# Nanobody substitutions against a Streptomyces recombinase family protein

The target is a recombinase family protein from Streptomyces, possibly a single domain of it.

Target sequence: MRIPAQMRRHLPPSTAAYLRCYPYDAAGMPHHHWALDAYARHLNLPLPVVYFDNGRRVHRPEFKRLVRSVAGGQHDIVLIPGPWVFDLHAEQAEQRLRVLTVLGCQVVELPRPPW

Starting nanobody, numbered sequentially along the chain: QVQLQESGGGLVAAGGSLRLSCAASGNVSSVQRYGWYRQAPGKERELVASILRVGVTKYADSVKGRFTISRDNAKNTVYLAMASLKPEDTAVYYCAATTSGIIKFTDTSPSAYNYWGQGTQVTVSS

Computed backbone of the complex, before any changes:
């Protein structure tokens, strides 16, 4: 059972971001964090709580933590740079996406900034 | 499926105000984003404003500061409050919705929306 956003209406919802590092992305991850923060401020979104998984394939502890937080009503929106953060294979990516959306969380893809 | 019905259009003098309503019915819990579009004669349909289910909004530059999109979840209704109306705002206004699982926030194309209302005419006289 999830706690819907209306049950927590006097607590401001926080925005989440989910990032996944594939090989050799780790050096670029600070830029991804800054870009998400800059984009969130530009769009009047709350600054995101970032969930970052830095492995290629197994053990997605941060995704599991994100799901628990969403189920607990802590986030109602998750920002991503693209669906590949969930999986490189589209079917598996959609399965992970559905875990979040069934819990009532919106998943929003931000465009790659021109910068 | 989602059905959308606009209301509140009409004739108004320049500088005046109107509020459009969009009543949503059907599988409304699946809607991720509502949008208001407008189409003037001889022009392409353009985004006026959009609102995510979580309340984040986006506006066309031409209406910022004059128009406000809002939502009443209890009534499943989306509103467009229009103030300081200009003759250039004359158009048919359409309510649109999408149930897409991922929202590309900056995508303003009408093809990003898969449900549409029939439209309501707004005419602003000089």
């Amino acid at each position: 059972m999830r706690i819907p956003a209306q049950m927590r209406r006097h607590l401001p919802p926080s925005t989440a971001a989910y990032l996944r590092c594939y090989p050799y992305d780790a050096a670029g991850m600070p830029h991804h964090h800054w870009a998400l923060d800059a984009y969130a401020r530009h769009l009047n979104l709350p600054l995101p709580v970032v969930y970052f998984d830095n492995g290629r394939r197994v053990h997605r502890p941060e995704f599991k933590r994100l799901v628990r937080s969403v189920a607990g009503g802590q986030h109602d929106i998750v920002l991503i740079p693209g669906p590949w953060v969930f999986d490189l294979h589209a079917e598996q990516a959609e399965q992970r996406l559905r875990v979040l959306t069934v819990l009532g969380c919106q998943v929003v893809e931000l465009p790659r900034p021109p910068w | 499926q989602v059905q959308l019905q606009e209301s509140g259009g009409g004739l108004v003098a320049a500088g005046g105000s109107l509020r459009l309503s969009c009543a949503a019915s059907g599988n409304v819990s699946s809607v991720q984003r509502y949008g208001w579009y407008r189409q003037a004669p001889g022009k392409e349909r353009e985004l006026v404003a959009s609102i995510l289910r979580v309340g984040v909004t986006k506006y066309a530059d031409s209406v910022k500061g004059r128009f406000t999109i809002s939502r009443d979840n209890a009534k499943n209704t989306v509103y467009l409050a229009m103030a300081s109306l200009k003759p250039e705002d004359t158009a048919v206004y359409y309510c649109a919705a999408t149930t897409s699982g991922i929202i590309k926030f900056t995508d303003t194309s009408p093809s990003a929306y898969n449900y549409w209302g029939q439209g309501t005419q707004v005419t602003v006289s000089s």

All structures and outcomes here are computed predictions, and none rests on a binding measurement.

## 1. V54I

The starting design is the first baseline. Its V54, in CDR2, packs against target D76, I77 and Q106 and makes a backbone hydrogen bond to Q106. Lengthening it to isoleucine is expected to hurt.

I54 keeps the backbone bond but no longer packs against target Q106, and binder Q32 loses a hydrogen bond to the same residue. The extra carbon may disturb the fit there. The baseline stays.

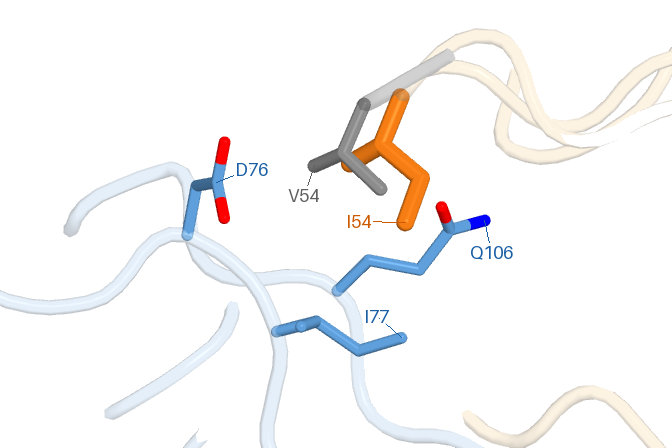
V54I beside target D76, I77 and Q106, with the old side chain gray, the new one orange and target residues blue, as in all close-ups. Only one of the repeated predictions is pictured each time, with dashes for its possible hydrogen bonds; the discussion ignores those that don't recur across predictions.

## 2. V54I, I102P, K104R, T106A

V54I is now joined by three substitutions in CDR3, where binder I102 touches target L97, K104 touches E109, and T106 touches P111. Predicted affinity is lower, and none is kept.

I54 retains all of valine's contacts, A106 still meets target P111, and R104 adds a salt bridge to target E109. P102 trades target L97 for I80 and V107. Proline's rigid backbone might offset the new charge pairing, but no substitution can be singled out.

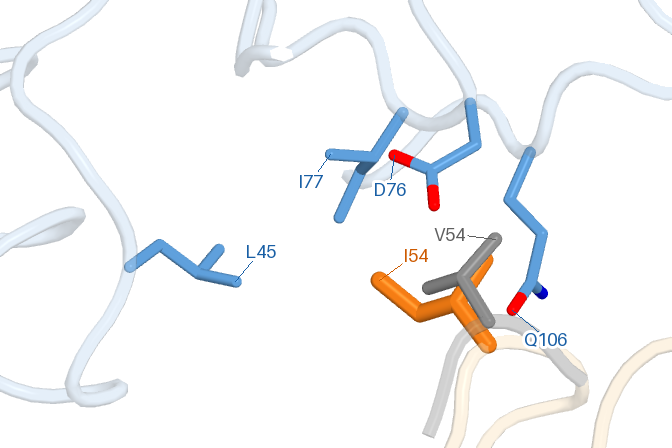
V54I with target L45, D76, I77 and Q106.

## 3. V54I, G101Y, K104R, T106Q

This variant combines V54I and K104R with G101Y and T106Q. Binder G101, in CDR3, only grazes target L97, T101 and V107, while T106 rests against target P111. The predicted effect is positive, and all four enter the baseline.

Y101 lies against target helix residues E94, R98 and T101, hydrogen bonding to R98. Binder Q106 reaches target Y39 with a hydrogen bond, R104 forms its salt bridge, and I54 preserves valine's contacts. Binder I102 and I103 also gain packing. The longer side chains at 101 and 106 plausibly engage surface that was out of reach, though the credit belongs to the set.

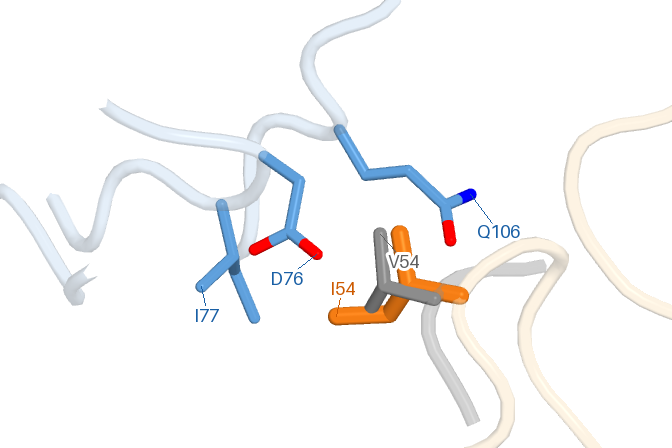
V54I alongside target D76, I77 and Q106.

## 4. L52F, Y101L, I103V, R104A

Binder L52, in CDR2, lightly brushes target Q106 and V108. I103 packs against both and pairs its backbone with target V107 and E109, while Y101 holds the helix and R104 the salt bridge. Replacing all four is expected to hurt greatly.

No reliable pose emerges, so new contacts cannot be read. Leucine lacks tyrosine's hydroxyl and alanine lacks arginine's charge, but any of the four could be responsible. The baseline is unchanged.

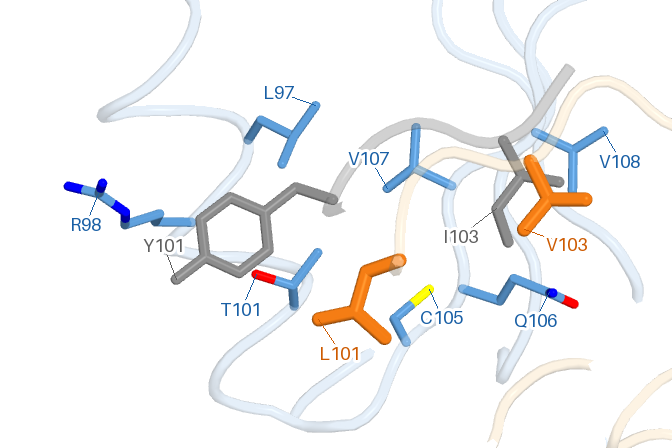
Y101L and I103V with target L97, R98, T101 and C105 through V108.

## 5. R53I

Binder R53, in CDR2, packs against target Q106 and hydrogen bonds to it through the backbone. With isoleucine here, predicted affinity is far lower.

The complex cannot be placed with confidence. Isoleucine branches close to the backbone and has no polar tip, so it may fit poorly where a long, flexible side chain lay. R53 is retained.

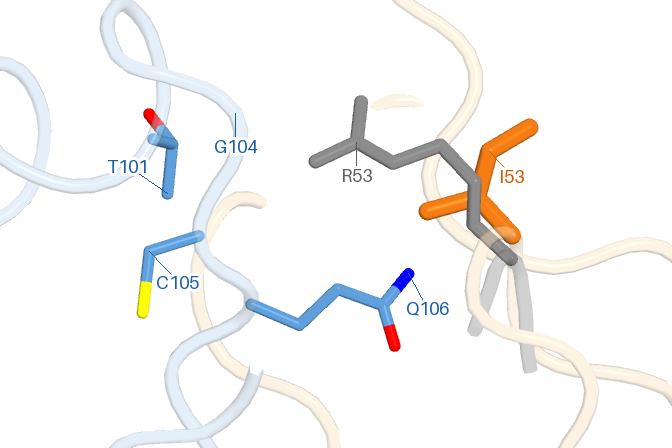
R53I near target T101, G104, C105 and Q106.

## 6. L52F

Here L52F is made alone, replacing the leucine that skims target Q106 and V108. The predicted effect is strongly negative, and the baseline stands.

Again there is no dependable pose. The ring may crowd the target strand or shift the nanobody's own loops, so light contact need not mean spare room. This substitution could by itself account for the outcome of variant 4.

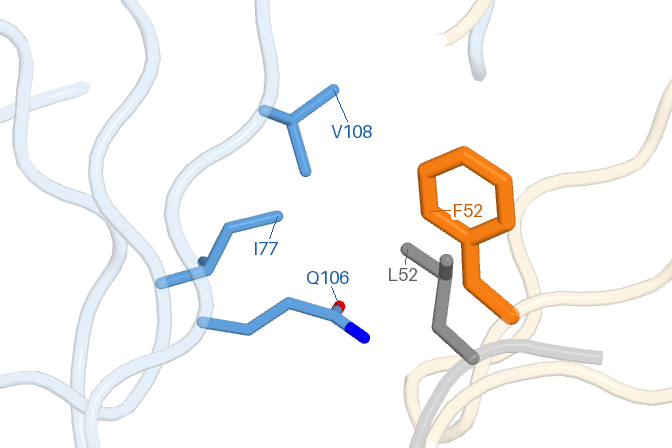
L52F beside target I77, Q106 and V108.

## 7. V56Y, Y101Q, I102Y, Q106Y

In the baseline, CDR2 residue V56 touches target L43, and I102 sits among target I80, P83, L97 and E109. Binder Y101 and Q106 hydrogen bond to target R98 and Y39, respectively. Together, these four substitutions are expected to hurt severely.

The modelled binding mode is too uncertain to interpret. Three new rings could overfill their sites while the ring at 101 is lost, but these effects cannot be separated. All four are discarded.

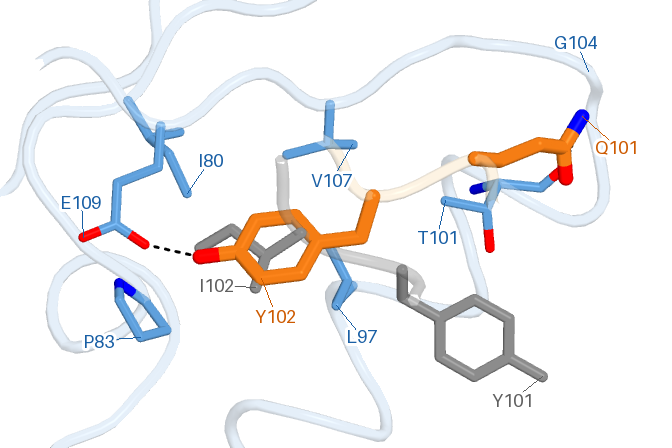
I102Y and Y101Q with target I80, P83, L97, T101, V107 and E109.

## 8. R33Q

Binder R33, in CDR1, has no steady contact with the target. Exchanging it for glutamine is expected to help, and the variant becomes the baseline.

Q33 makes no lasting contact either, so contacts do not explain the gain. Removing a positive charge might alter the overall electrostatics or the way the loops settle.

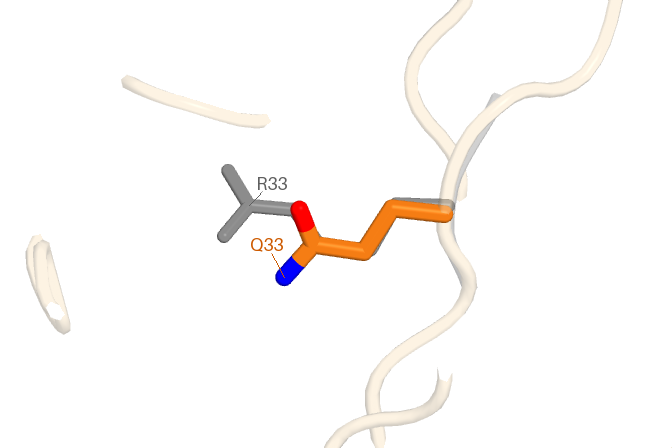
R33Q, with no target residue close enough to be drawn.

## 9. V56F, I102T, R104N, Q106L

Binder V56 meets target L43, I102 occupies the largely nonpolar patch around target I80 and L97, and R104 pairs with target E109. Binder Q106 contacts target Y39, P111 and W115. With all four replaced, predicted affinity is much lower.

No trustworthy pose results. Asparagine cannot form the salt bridge, leucine cannot make glutamine's hydrogen bond, and threonine offers less nonpolar surface. Any of these, or the added ring, may contribute. The baseline holds.

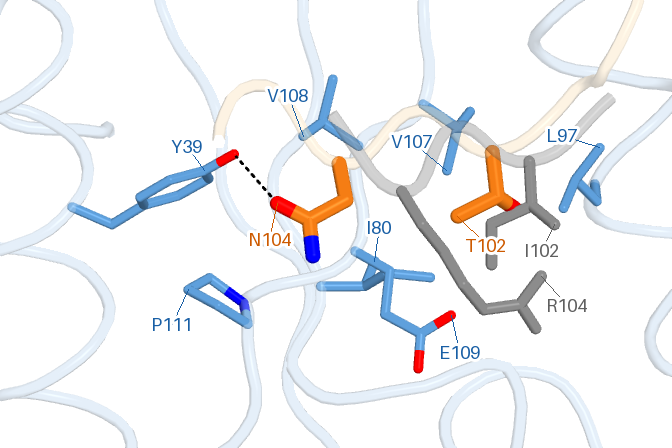
I102T and R104N with target Y39, I80, L97, E109 and P111.

## 10. V56I

Binder V56, which rests on target L43, grows by one carbon. Predicted affinity is essentially unchanged.

I56 contacts target L45 instead, and binder Y101 picks up target L97. Swapping one leucine partner for another appears to be an even trade, so the baseline keeps valine.

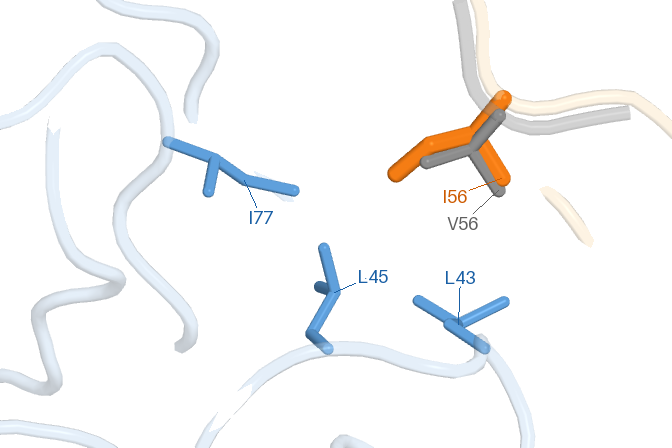
V56I with target L43, L45 and I77.

## 11. I102F, I103Y

Two neighboring CDR3 isoleucines become aromatic. I102 contacts target I80, P83, L97 and E109, while I103 runs along the target strand from Q106 to E109. The predicted effect is sharply negative, and neither is kept.

Y103 preserves the backbone pairing but stops packing against target Q106, and F102 gains target V107 while losing I80 and P83. Binder L52 and F105 gain contacts, yet Q32 and R53 lose hydrogen bonds to target Q106. The added bulk probably shifts the nanobody enough to loosen its other loops.

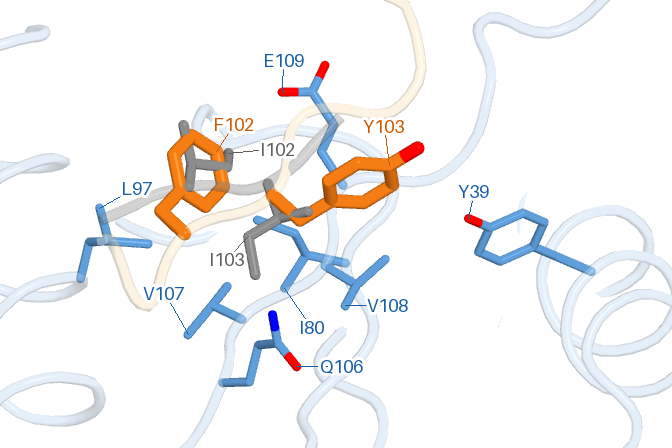
I102F and I103Y with target I80, L97 and Q106 through E109.

## 12. S29P

Binder S29 lies in CDR1 and makes no persistent target contact. Proline here is expected neither to help nor to hurt.

P29 also stays clear of the target, and the loop seems to tolerate its rigidity. Serine remains in the baseline.

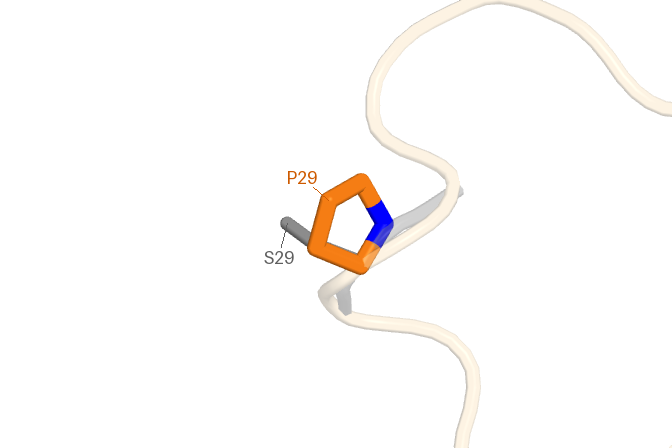
S29P, with no target residue near enough to be shown.

## 13. Q106V

Binder Q106 hydrogen bonds to target Y39 and packs against Y39, P111 and W115. Substituting valine makes predicted affinity far lower.

V106 still touches target Y39 and P111, but the hydrogen bond and the W115 contact disappear. Binder Y101, I102 and I103 lose packing as well. Glutamine's reach and amide may therefore help seat the whole of CDR3, and it is retained.

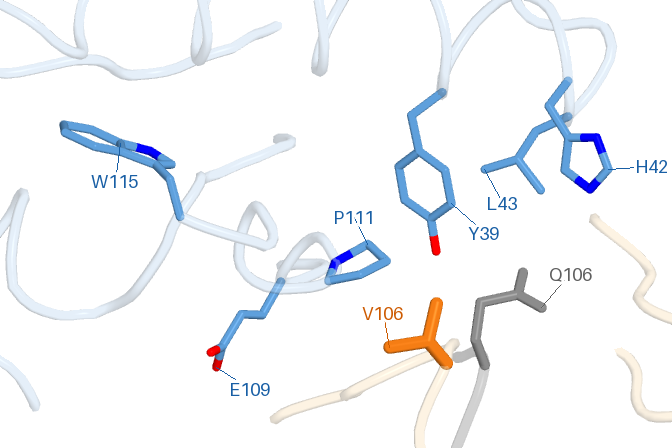
Binder Q106V with target Y39, H42, L43, P111 and W115.

## 14. I54V, A112N

Binder I54, against target D76, I77 and Q106, reverts to valine, while A112, a CDR3 residue without steady target contact, becomes asparagine. The predicted effect is about neutral, so the baseline stays.

V54 keeps its backbone bond but loses target I77, binder I102 loses target I80, and N112 forms no stable contact. Taken with variant 1, this suggests that isoleucine at 54 contributed little to the gain in variant 3.

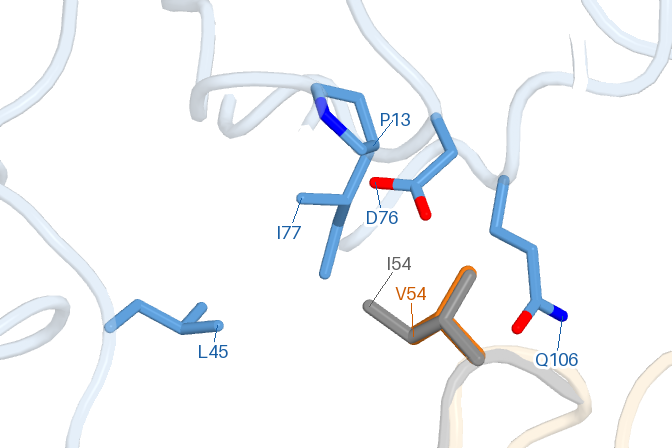
I54V with target L45, D76, I77 and Q106.

## 15. R53S, I54Y, I102K, Q106K

Binder R53 and I54 both make backbone hydrogen bonds to target Q106, and R53 also bonds to the backbone of target G104. Binder I102 covers the patch around target L97, and binder Q106 bonds to target Y39. This combination is expected to hurt substantially.

The prediction settles on no credible arrangement. Lysine at 102 would put a charge against mostly nonpolar residues, and serine at 53 lacks arginine's reach, though neither effect is isolated. Nothing carries forward.

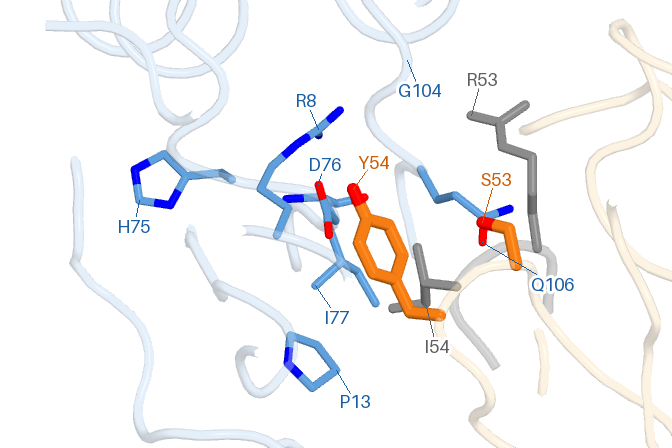
I54Y and R53S, laid onto the earlier design's pose, with target D76, I77, G104 and Q106.

## 16. F105N

Binder F105, in CDR3, packs against target L43 and pairs its backbone with target E109 in the starting design. With asparagine in its place, the predicted effect is strongly negative.

The nanobody no longer finds a well-defined pose. A small polar amide is probably a poor replacement for a broad nonpolar ring against leucine. The baseline keeps F105.

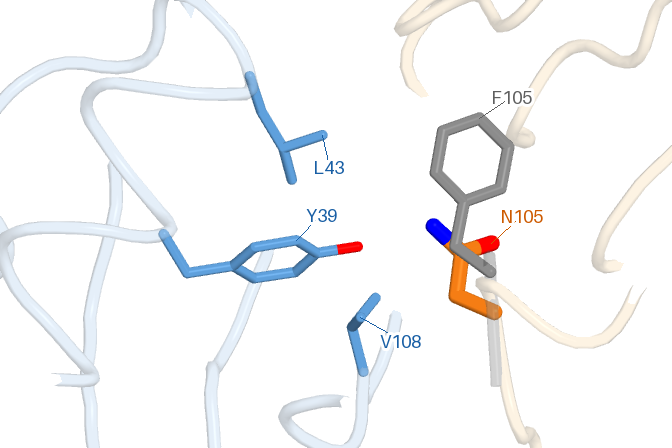
F105N, laid onto the earlier design's pose, with target Y39, L43 and V108.

## 17. T98N, I102L

Both positions lie in CDR3. Binder T98 has no steady target contact, whereas I102 touches target I80, P83, L97 and E109. Predicted affinity is higher, and both substitutions join the baseline.

L102 keeps all those partners and adds target V107, while binder Y101 gains target L97. Leucine branches farther from the backbone and may fit this patch better. N98 makes no lasting contact, but an indirect contribution cannot be excluded.

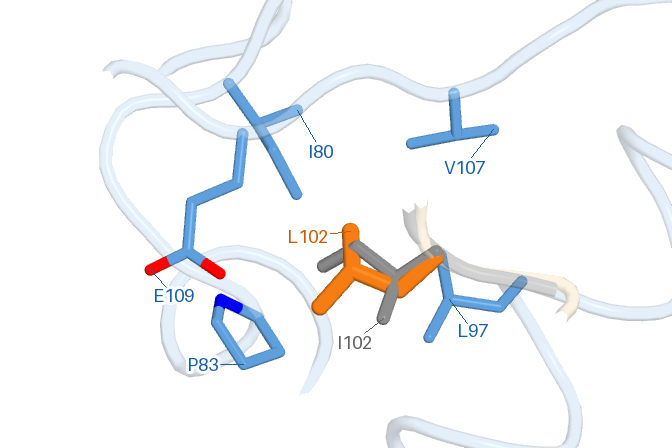
I102L among target I80, P83, L97, V107 and E109.

## 18. R104F, F105I

Binder R104 forms the salt bridge with target E109, and F105 lies against target L43. Changing them to phenylalanine and isoleucine is expected to hurt badly.

F104 packs against target E109, L110 and P111 but cannot pair charges, and I105 only skims target Y39 and L43. Binder L102 gains target V108, but V56 and Y101 lose packing, and binder Q106 loses its bond to target Y39. The new nonpolar contacts apparently cannot make up for these losses. The baseline is unchanged.

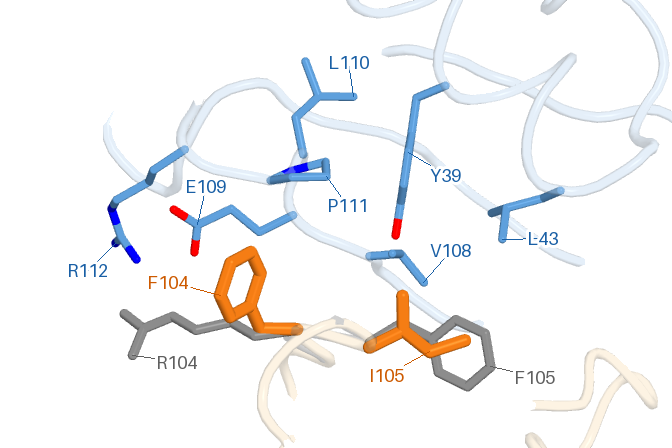
R104F and F105I with target Y39, L43, E109, L110 and P111.

## The final design and what the target favors

The best design is variant 17, carrying R33Q, V54I, T98N, G101Y, I102L, K104R and T106Q. Its interface is modelled with confidence, and its predicted affinity is far higher than that of the starting design.

Final sequence: QVQLQESGGGLVAAGGSLRLSCAASGNVSSVQQYGWYRQAPGKERELVASILRIGVTKYADSVKGRFTISRDNAKNTVYLAMASLKPEDTAVYYCAANTSYLIRFQDTSPSAYNYWGQGTQVTVSS

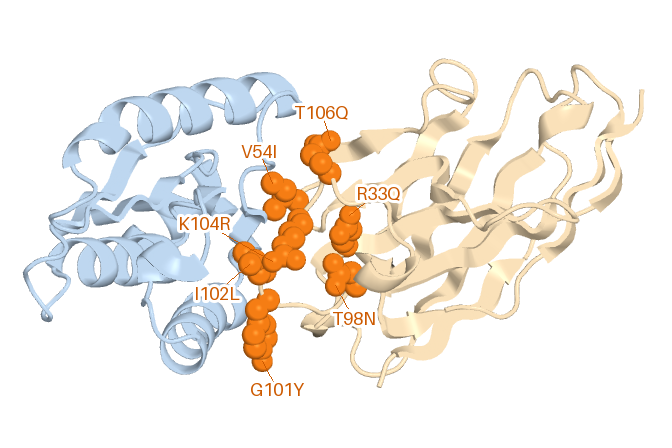
The final complex, with the target pale blue, the binder pale orange and side chains that differ from the start as orange spheres.

The predictions favor a binder built along the target strand from Q106 to E109. Binder I103 pairs its backbone with target V107 and E109, while binder Q32, R53 and I54 converge on target Q106. Arginine is preferred to isoleucine at 53, and valine or isoleucine suits 54 and 56.

Around this strand, the modelled CDR3 matches each patch with suitable chemistry. Binder F105 supplies a ring against target L43, and binder Q106 a long polar side chain for target Y39; replacing either alone is predicted to be very costly. Tyrosine at 101 lies along the target helix and bonds to R98, leucine at 102 fills the mostly nonpolar patch, and arginine at 104 pairs with target E109. These three arrived with other substitutions, so their individual value is less certain. Away from the interface, glutamine is favored over arginine at 33 for reasons the contacts leave open.

The predictions argue against a ring at binder position 52, rings at 102 and 103 together, a small polar residue at 105, and valine at 106. Every variant that gives up the positive charge at 104 also fares much worse, though always alongside other changes. Added bulk appears useful where it reaches open surface and leaves the existing hydrogen bonds intact.